# Minibinder design against a Methanobrevibacter HEPN domain-containing protein

Target sequence: MFTKLIYENKEDLIPDSCDDRCINSTIINRSYYSAYSYSSLWLNNKYNFKVKKSWDFINDNEQYKSEHRQVIDELKYKKQFTCSNKLMECKRIRNIADYEMFHDITDKDVENCFKNMEYIIKKLKLEL

Starting binder: MERERSESERERRRRRKRRRARKLLKKIDKKVFKLVLEVLDEDGDVDDEKKEALMELLKKFMFG

Modelled complex:
């Protein structure tokens, strides 16, 4: 059922109008979100970790952290320092790709994000 | 002549880059599909929070 739904709704990720920067950004984004999602599931599965929502920070009178930053920090707390650093680097590059449109995004940036994703997924070995 | 050859080389380079990019995207999607299958293989105990995390991942892959 899920596999059929994915195939029926999947669109071409790099249409002909997508230039080199757009192609690189697409790969970076998918690499990052795969690594982030694996990390989030690993933390939940192994430690029951749940990201704190924005209104909970207000209610607890705490400094706000985004959900992505919480995952990166929690990996550090669980002594997954290399995975945390690699995910943070992918997040930084993805932010540049998404919000700094005139900043060049290189093939090396793509390679680094993709390899970081592969490392994180292999290292964390999800048990779902 | 040289201008035309240069444009043909640029076009070939662009096609190679796009072919490589699709190959990388397929590898990423394969890892995502493997994750989906691992979640679905859990007998009756897929936690609502795992379902939510999986649905967020699928939304990104389906809708950009």
């Amino acid at each position: 059922m899920f596999t059929k739904l994915i195939y029926e709704n999947k669109e071409d990720l790099i249409p002909d109008s997508c230039d080199d920067r757009c192609i690189n950004s697409t790969i970076i984004n998918r690499s990052y979100y795969s690594a982030y999602s694996y990390s989030s599931l690993w933390l939940n599965n192994k430690y029951n970790f749940k990201v704190k929502k924005s209104w909970d920070f207000i209610n607890d009178n705490e400094q706000y952290k985004s959900e992505h930053r919480q995952v990166i920090d929690e990996l550090k707390y669980k002594k997954q320092f290399t995975c945390s650093n690699k995910l943070m680097e992918c997040k930084r590059i993805r932010n540049i790709a998404d919000y700094e449109m005139f900043h060049d995004i290189t093939d090396k940036d793509v390679e680094n994000c993709f390899k970081n994703m592969e490392y994180i997924i292999k290292k964390l070995k999800l048990e779902l | 002549m040289e201008r035309e050859r240069s444009e043909s080389e640029r076009e070939r380079r662009r096609r190679r880059k796009r072919r490589r990019a699709r190959k990388l995207l397929k590898k990423i999607d394969k890892k995502v599909f493997k994750l989906v299958l691992e979640v679905l293989d859990e007998d009756g105990d897929v936690d609502d929070e795992k379902k939510e995390a999986l649905m967020e991942l699928l939304k990104k892959f389906m809708f950009g």

All structures and binding effects described here came from computational prediction, not laboratory measurement.

## Round 1: D29E, L40G, F61V

The predicted effect of D29E, L40G and F61V on binding, judged against the starting design, was a reduction. In binder helix 1, E29 kept the salt bridge to target K10 but lost the one to R30. In helix 2, V61 packed on target S34 instead of R30, so the hold on that arginine probably loosened twice. Position 40 made no steady contact.

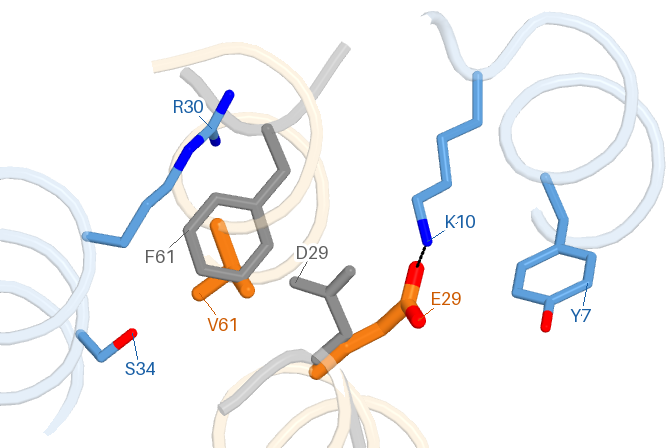
F61V and D29E near target K10, R30 and S34, with old side chains gray, new ones orange and target residues blue. These views use one predicted model apiece and draw its polar contacts as dashes; the discussion ignores those that don't recur across predictions.

## Round 2: V39I, K50Q

The computed binding call for V39I with K50Q was a loss. In helix 2, K50 had hydrogen-bonded to target N45, which Q50 only grazed. Position 39 in helix 1 stayed clear of the target. Farther away, binder R14 and R18 each lost a hydrogen bond to the target's backbone.

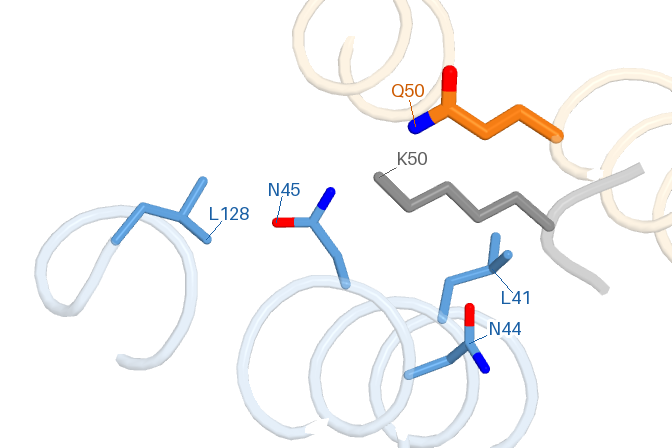
K50Q beside target L41, N44 and N45.

## Round 3: F33Y, L57Y, F61H

The F33Y, L57Y, F61H variant was predicted to bind less strongly. F33 in helix 1 had packed on target I6, and L57 and F61 in helix 2 on target S37 and R30. The pose shifted, and none of the more polar replacements kept a steady contact, suggesting these sites suited hydrophobic side chains.

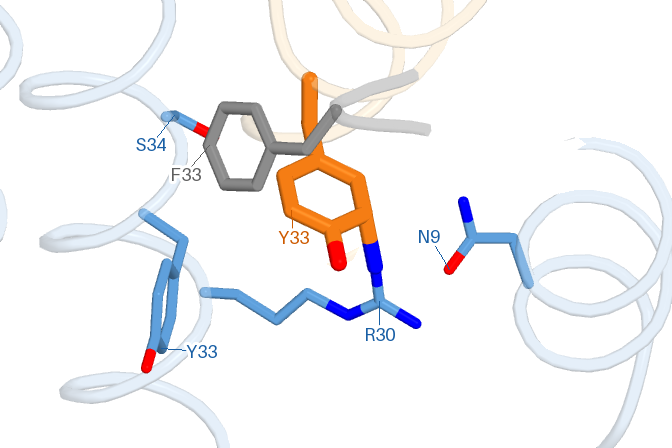
F33Y near target N9, R30, Y33 and S34, with the old binder overlaid on the new pose.

## Round 4: I28M, L57F, F61Q

For I28M, L57F and F61Q, the model expected binding to fall. M28 in helix 1 and F57 kept their predecessors' partners. Q61 traded packing on target R30 for packing and a hydrogen bond with S34, apparently a poor exchange, though the mutations could not be separated.

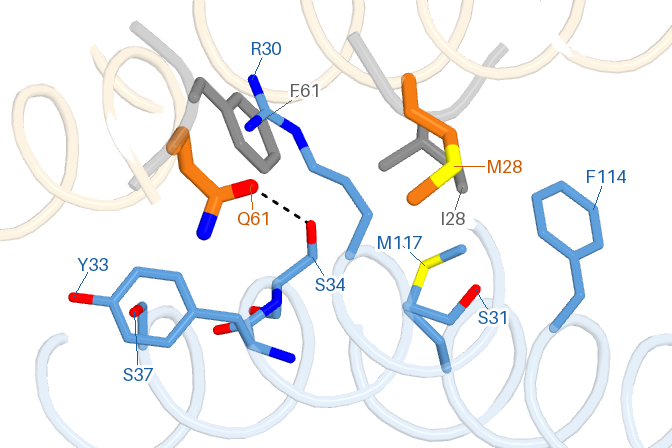
I28M and F61Q among target R30, S31, S34, F114 and M117.

## Round 5: R22H, L25M, D47T

Following R22H, L25M and D47T, the modelled complex showed severely impaired binding. In helix 1, R22 had bound target D12 and I14, and L25 had nestled among target L13, T26, I27 and R30. D47, in the binder's loop, had no steady partner. The variant could not be placed reliably, so its contacts offered no explanation.

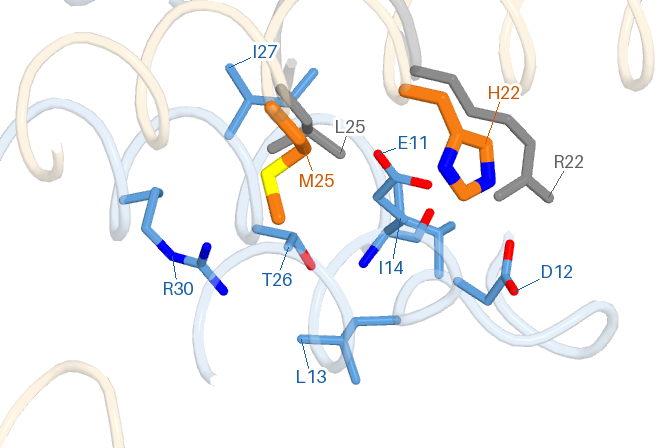
L25M and R22H near target D12, L13, I14, T26, I27 and R30.

## Round 6: L24M, E49W, E56R

The L24M, E49W, E56R variant was built from the starting design and was predicted to be the stronger binder. In helix 1, the longer M24 added target V110 to I27 and F114, plausibly covering more hydrophobic surface. In helix 2, W49 gave up a salt bridge to target K50 but packed on both it and N44, while R56 sat near the like-charged target K53. All three were carried into the new incumbent.

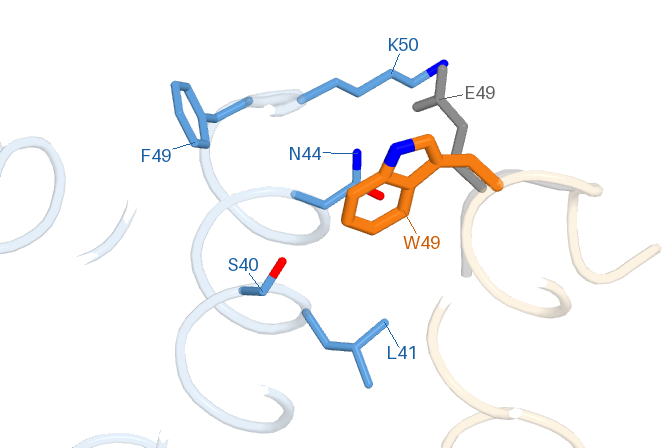
E49W beside target N44 and K50.

## Round 7: K23E, W49E, A53I

The predicted effect of K23E, W49E and A53I, judged against the incumbent, was an improvement. In helix 2, A53 had only brushed target L41, whereas I53 packed on S37, S40 and L41, probably filling a gap. The restored E49 still packed on target N44 and K50, so those contacts did not require tryptophan. Position 23 in helix 1 had no steady partner. This variant became the incumbent.

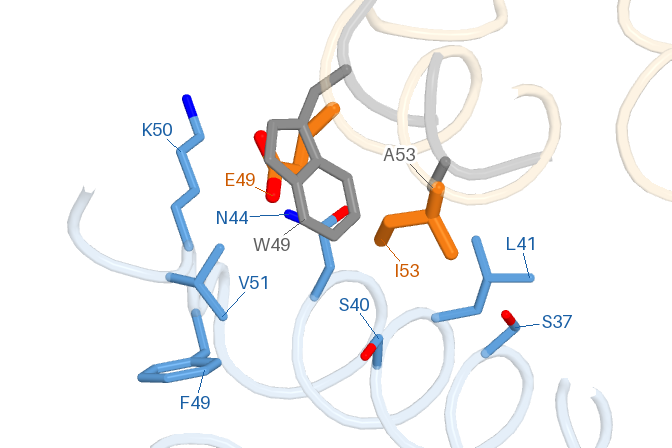
W49E and A53I along target S37, S40, L41, N44 and K50.

## Round 8: R22K, V32F, F63S

The computed call for R22K, V32F and F63S was a large loss of binding. K22 still packed on target I14 but no longer hydrogen-bonded to its backbone, perhaps because lysine lacks arginine's reach and multiple donors. In helix 1, position 32 went from grazing target S34 to packing on I6. Position 63 in helix 2 made no steady contact.

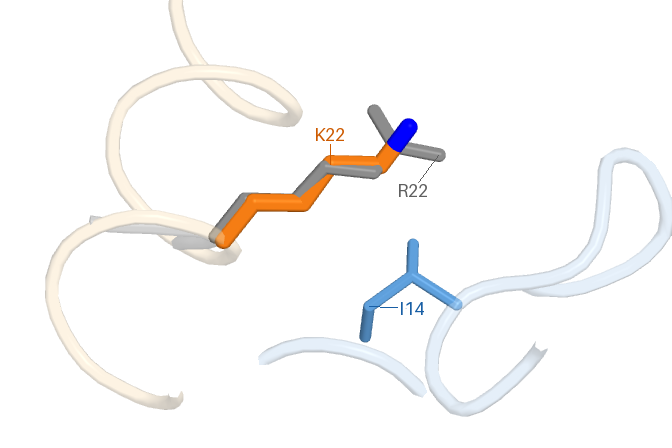
R22K beside target I14.

## Round 9: R18G, V39L

The R18G, V39L variant was predicted to bind far less strongly. R18 in helix 1 had hydrogen-bonded to the backbone of target I14, P15 and C18, formed a salt bridge with D16 and packed on I23. Glycine erased all of this, which probably outweighed the packing L39 added on target L41.

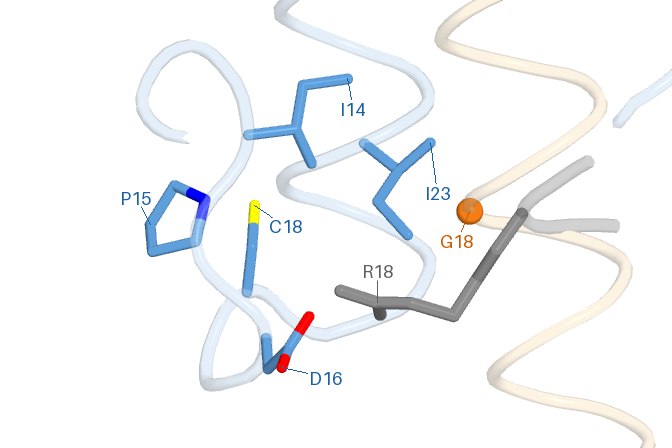
R18G beside target I14, P15, D16, C18 and I23.

## Round 10: R22K, K26I, I28M

For R22K, K26I and I28M, the model expected binding to fall sharply. In helix 1, I26 newly reached target L13, and M28 added target I27 to its partners. K22 again lacked the hydrogen bond to the target I14 backbone, a loss the extra packing may not have offset.

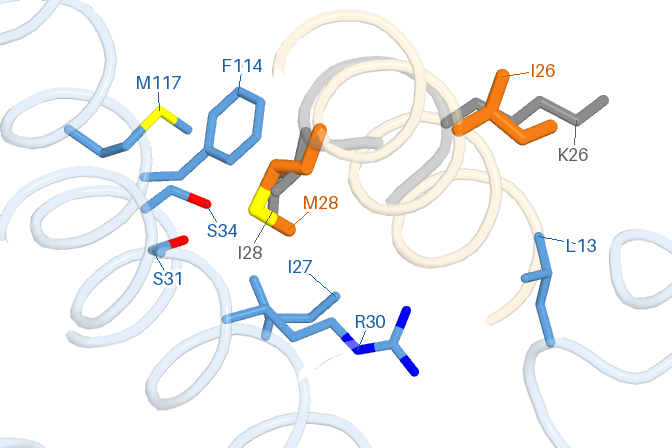
I28M and K26I among target L13, I27, R30, S31, F114 and M117.

## Round 11: D43N, L57F, G64N

Following D43N, L57F and G64N, the modelled complex showed impaired binding. F57 added target S34 to Y33 and S37, but binder I53 lost target S37 and binder L54 lost target L41, so the ring may have crowded its helical neighbours. N43 in the loop made no steady contact, and the terminal N64 only skimmed target L13 and R30.

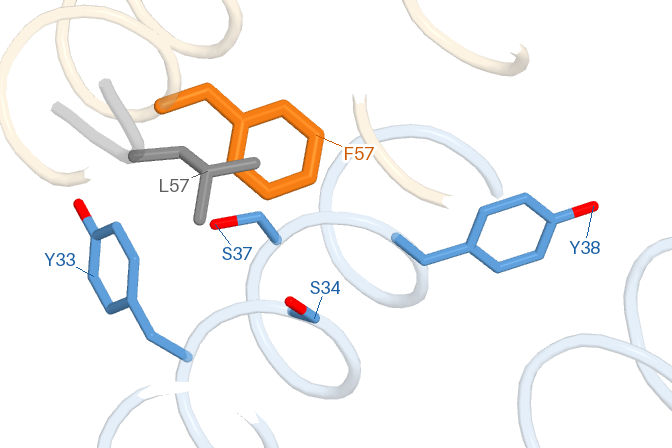
L57F against target Y33, S34 and S37.

## Round 12: R22K, V32F, K34E

The R22K, V32F, K34E variant was built from the incumbent and was predicted to be much the weaker binder. In helix 1, E34 gained a salt bridge to target K125, and F32 again reached target I6. K22 lost the backbone hydrogen bond and scarcely met target I14, pointing once more to a loosened grip on that loop.

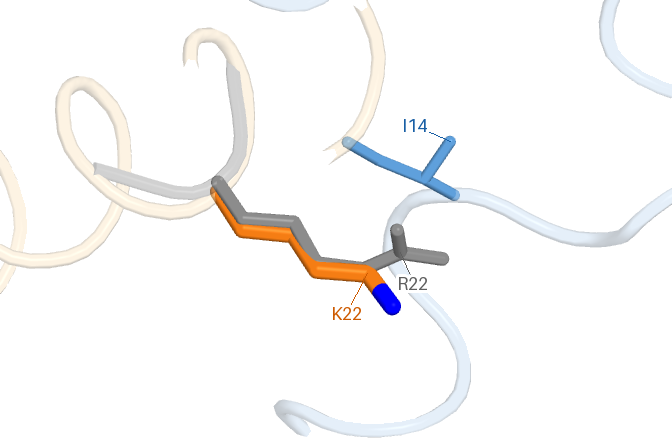
R22K next to target I14.

## Round 13: E42Q, K50Q

The predicted effect of E42Q with K50Q on binding was an improvement. In the binder's loop, E42 had made no steady contact, while the neutral Q42 packed on target L128, plausibly an easier neighbour for an uncharged side chain. Q50 kept target L41 but let go of N44 and N45. Since K50Q had also appeared in round 2's loss, its own contribution was unclear. The new incumbent carried both.

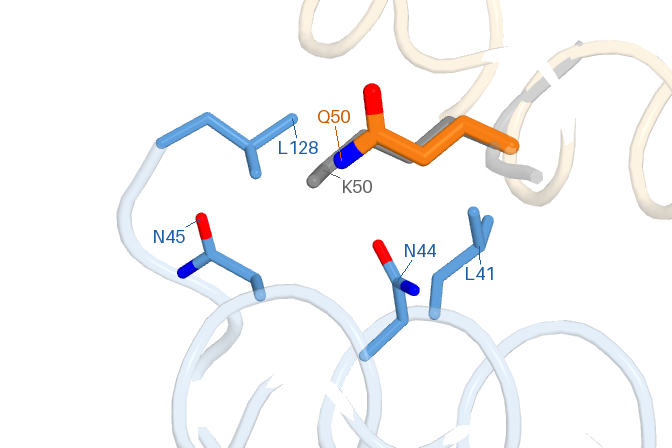
K50Q near target L41, N44, N45 and L128.

## Round 14: R22K, K30L, D43N

The computed binding call for R22K, K30L and D43N was a loss. The incumbent's R22 had a salt bridge to target D12 as well as its hydrogen bond and packing with I14, and K22 kept none of them. Positions 30, in helix 1, and 43 had no steady contacts before or after, leaving R22K the likeliest cause.

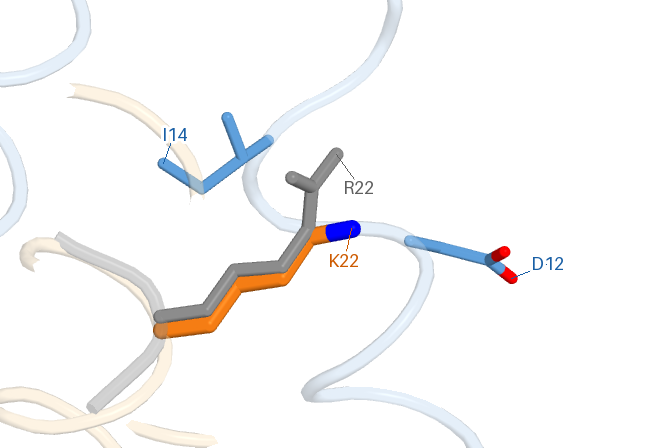
R22K near target D12 and I14.

## Round 15: F33L, E49P, F61Y

The F33L, E49P, F61Y variant was predicted to bind less strongly. L33 moved from target F2 to T3 and Y7, and Y61 kept target R30 while adding K10. P49 retained target K50 but lost N44 and a hydrogen bond to the V51 backbone, which may have cost more than Y61 gained.

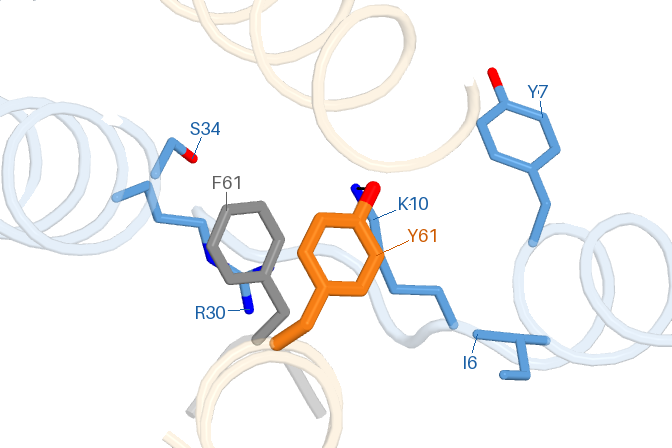
F61Y near target K10, R30 and S34.

## Round 16: R22K, K31E, Q50K

For R22K, K31E and Q50K, the model expected binding to fall. K22 kept only its packing on target I14. In helix 1, the shorter E31 held target I121 but lost M117. K50 regained a hydrogen bond to target N44, apparently too little to compensate.

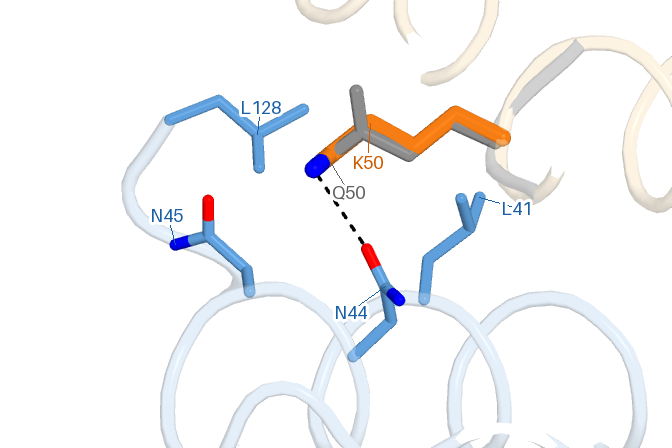
Q50K beside target L41, N44 and N45.

## Round 17: K27M, I28V, F61W

Following K27M, I28V and F61W, the modelled complex showed greatly impaired binding. M27 in helix 1 packed on target F114 as lysine had. The smaller V28 lost target S31, and W61 kept its backbone hydrogen bond to target R30 but stopped packing on it. Poorer fit at both sites was a plausible cause.

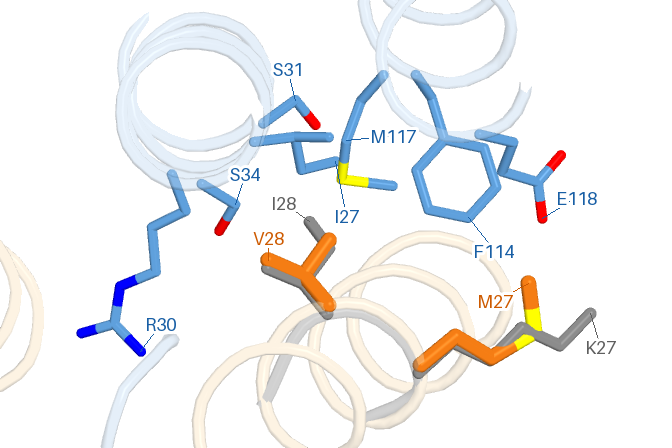
I28V and K27M among target R30, S31, F114 and M117.

## The best design and what the target wants

The round 13 variant was the best overall, with a confidently modelled interface and far better predicted binding than the start. It carried K23E, L24M, E42Q, K50Q, A53I and E56R.

Final binder: MERERSESERERRRRRKRRRAREMLKKIDKKVFKLVLEVLDQDGDVDDEQKEILMRLLKKFMFG

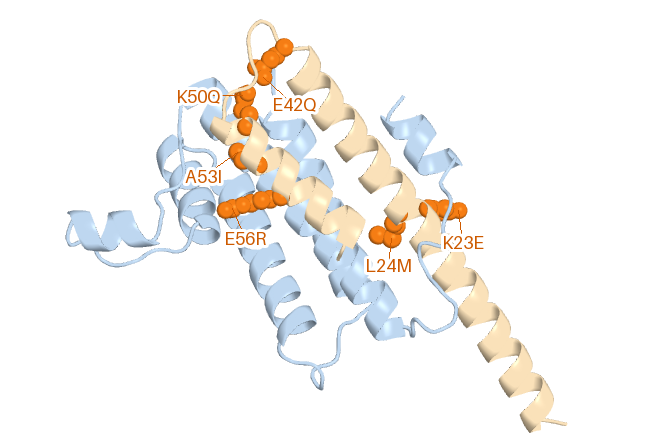
The whole final complex, target in pale blue and binder in pale orange, with side chains that differ from the start as orange spheres.

No mutation was tested alone, so each preference remains an inference. The predictions favored arginines at binder positions 18 and 22, pairing with D16, D12 and the exposed backbone of the target's loop. Every variant replacing either lost ground, even with lysine at 22. Binder K17 and R20 added salt bridges to target D107 and E111.

In the middle of helix 1, the predictions favored hydrophobic M24, L25 and I28 against target I27, R30, F114 and M117. In helix 2, they favored aliphatic I53 and L57 along target Y33, S37 and L41, and F61 on target R30. At the edge, neutral Q42 appeared to suit target L128.

The predictions argued against resizing binder I28, placing aromatics at 57, or replacing F61 with anything smaller, larger or more polar. New peripheral contacts did not rescue variants that weakened the arginines' hold on the target's loop.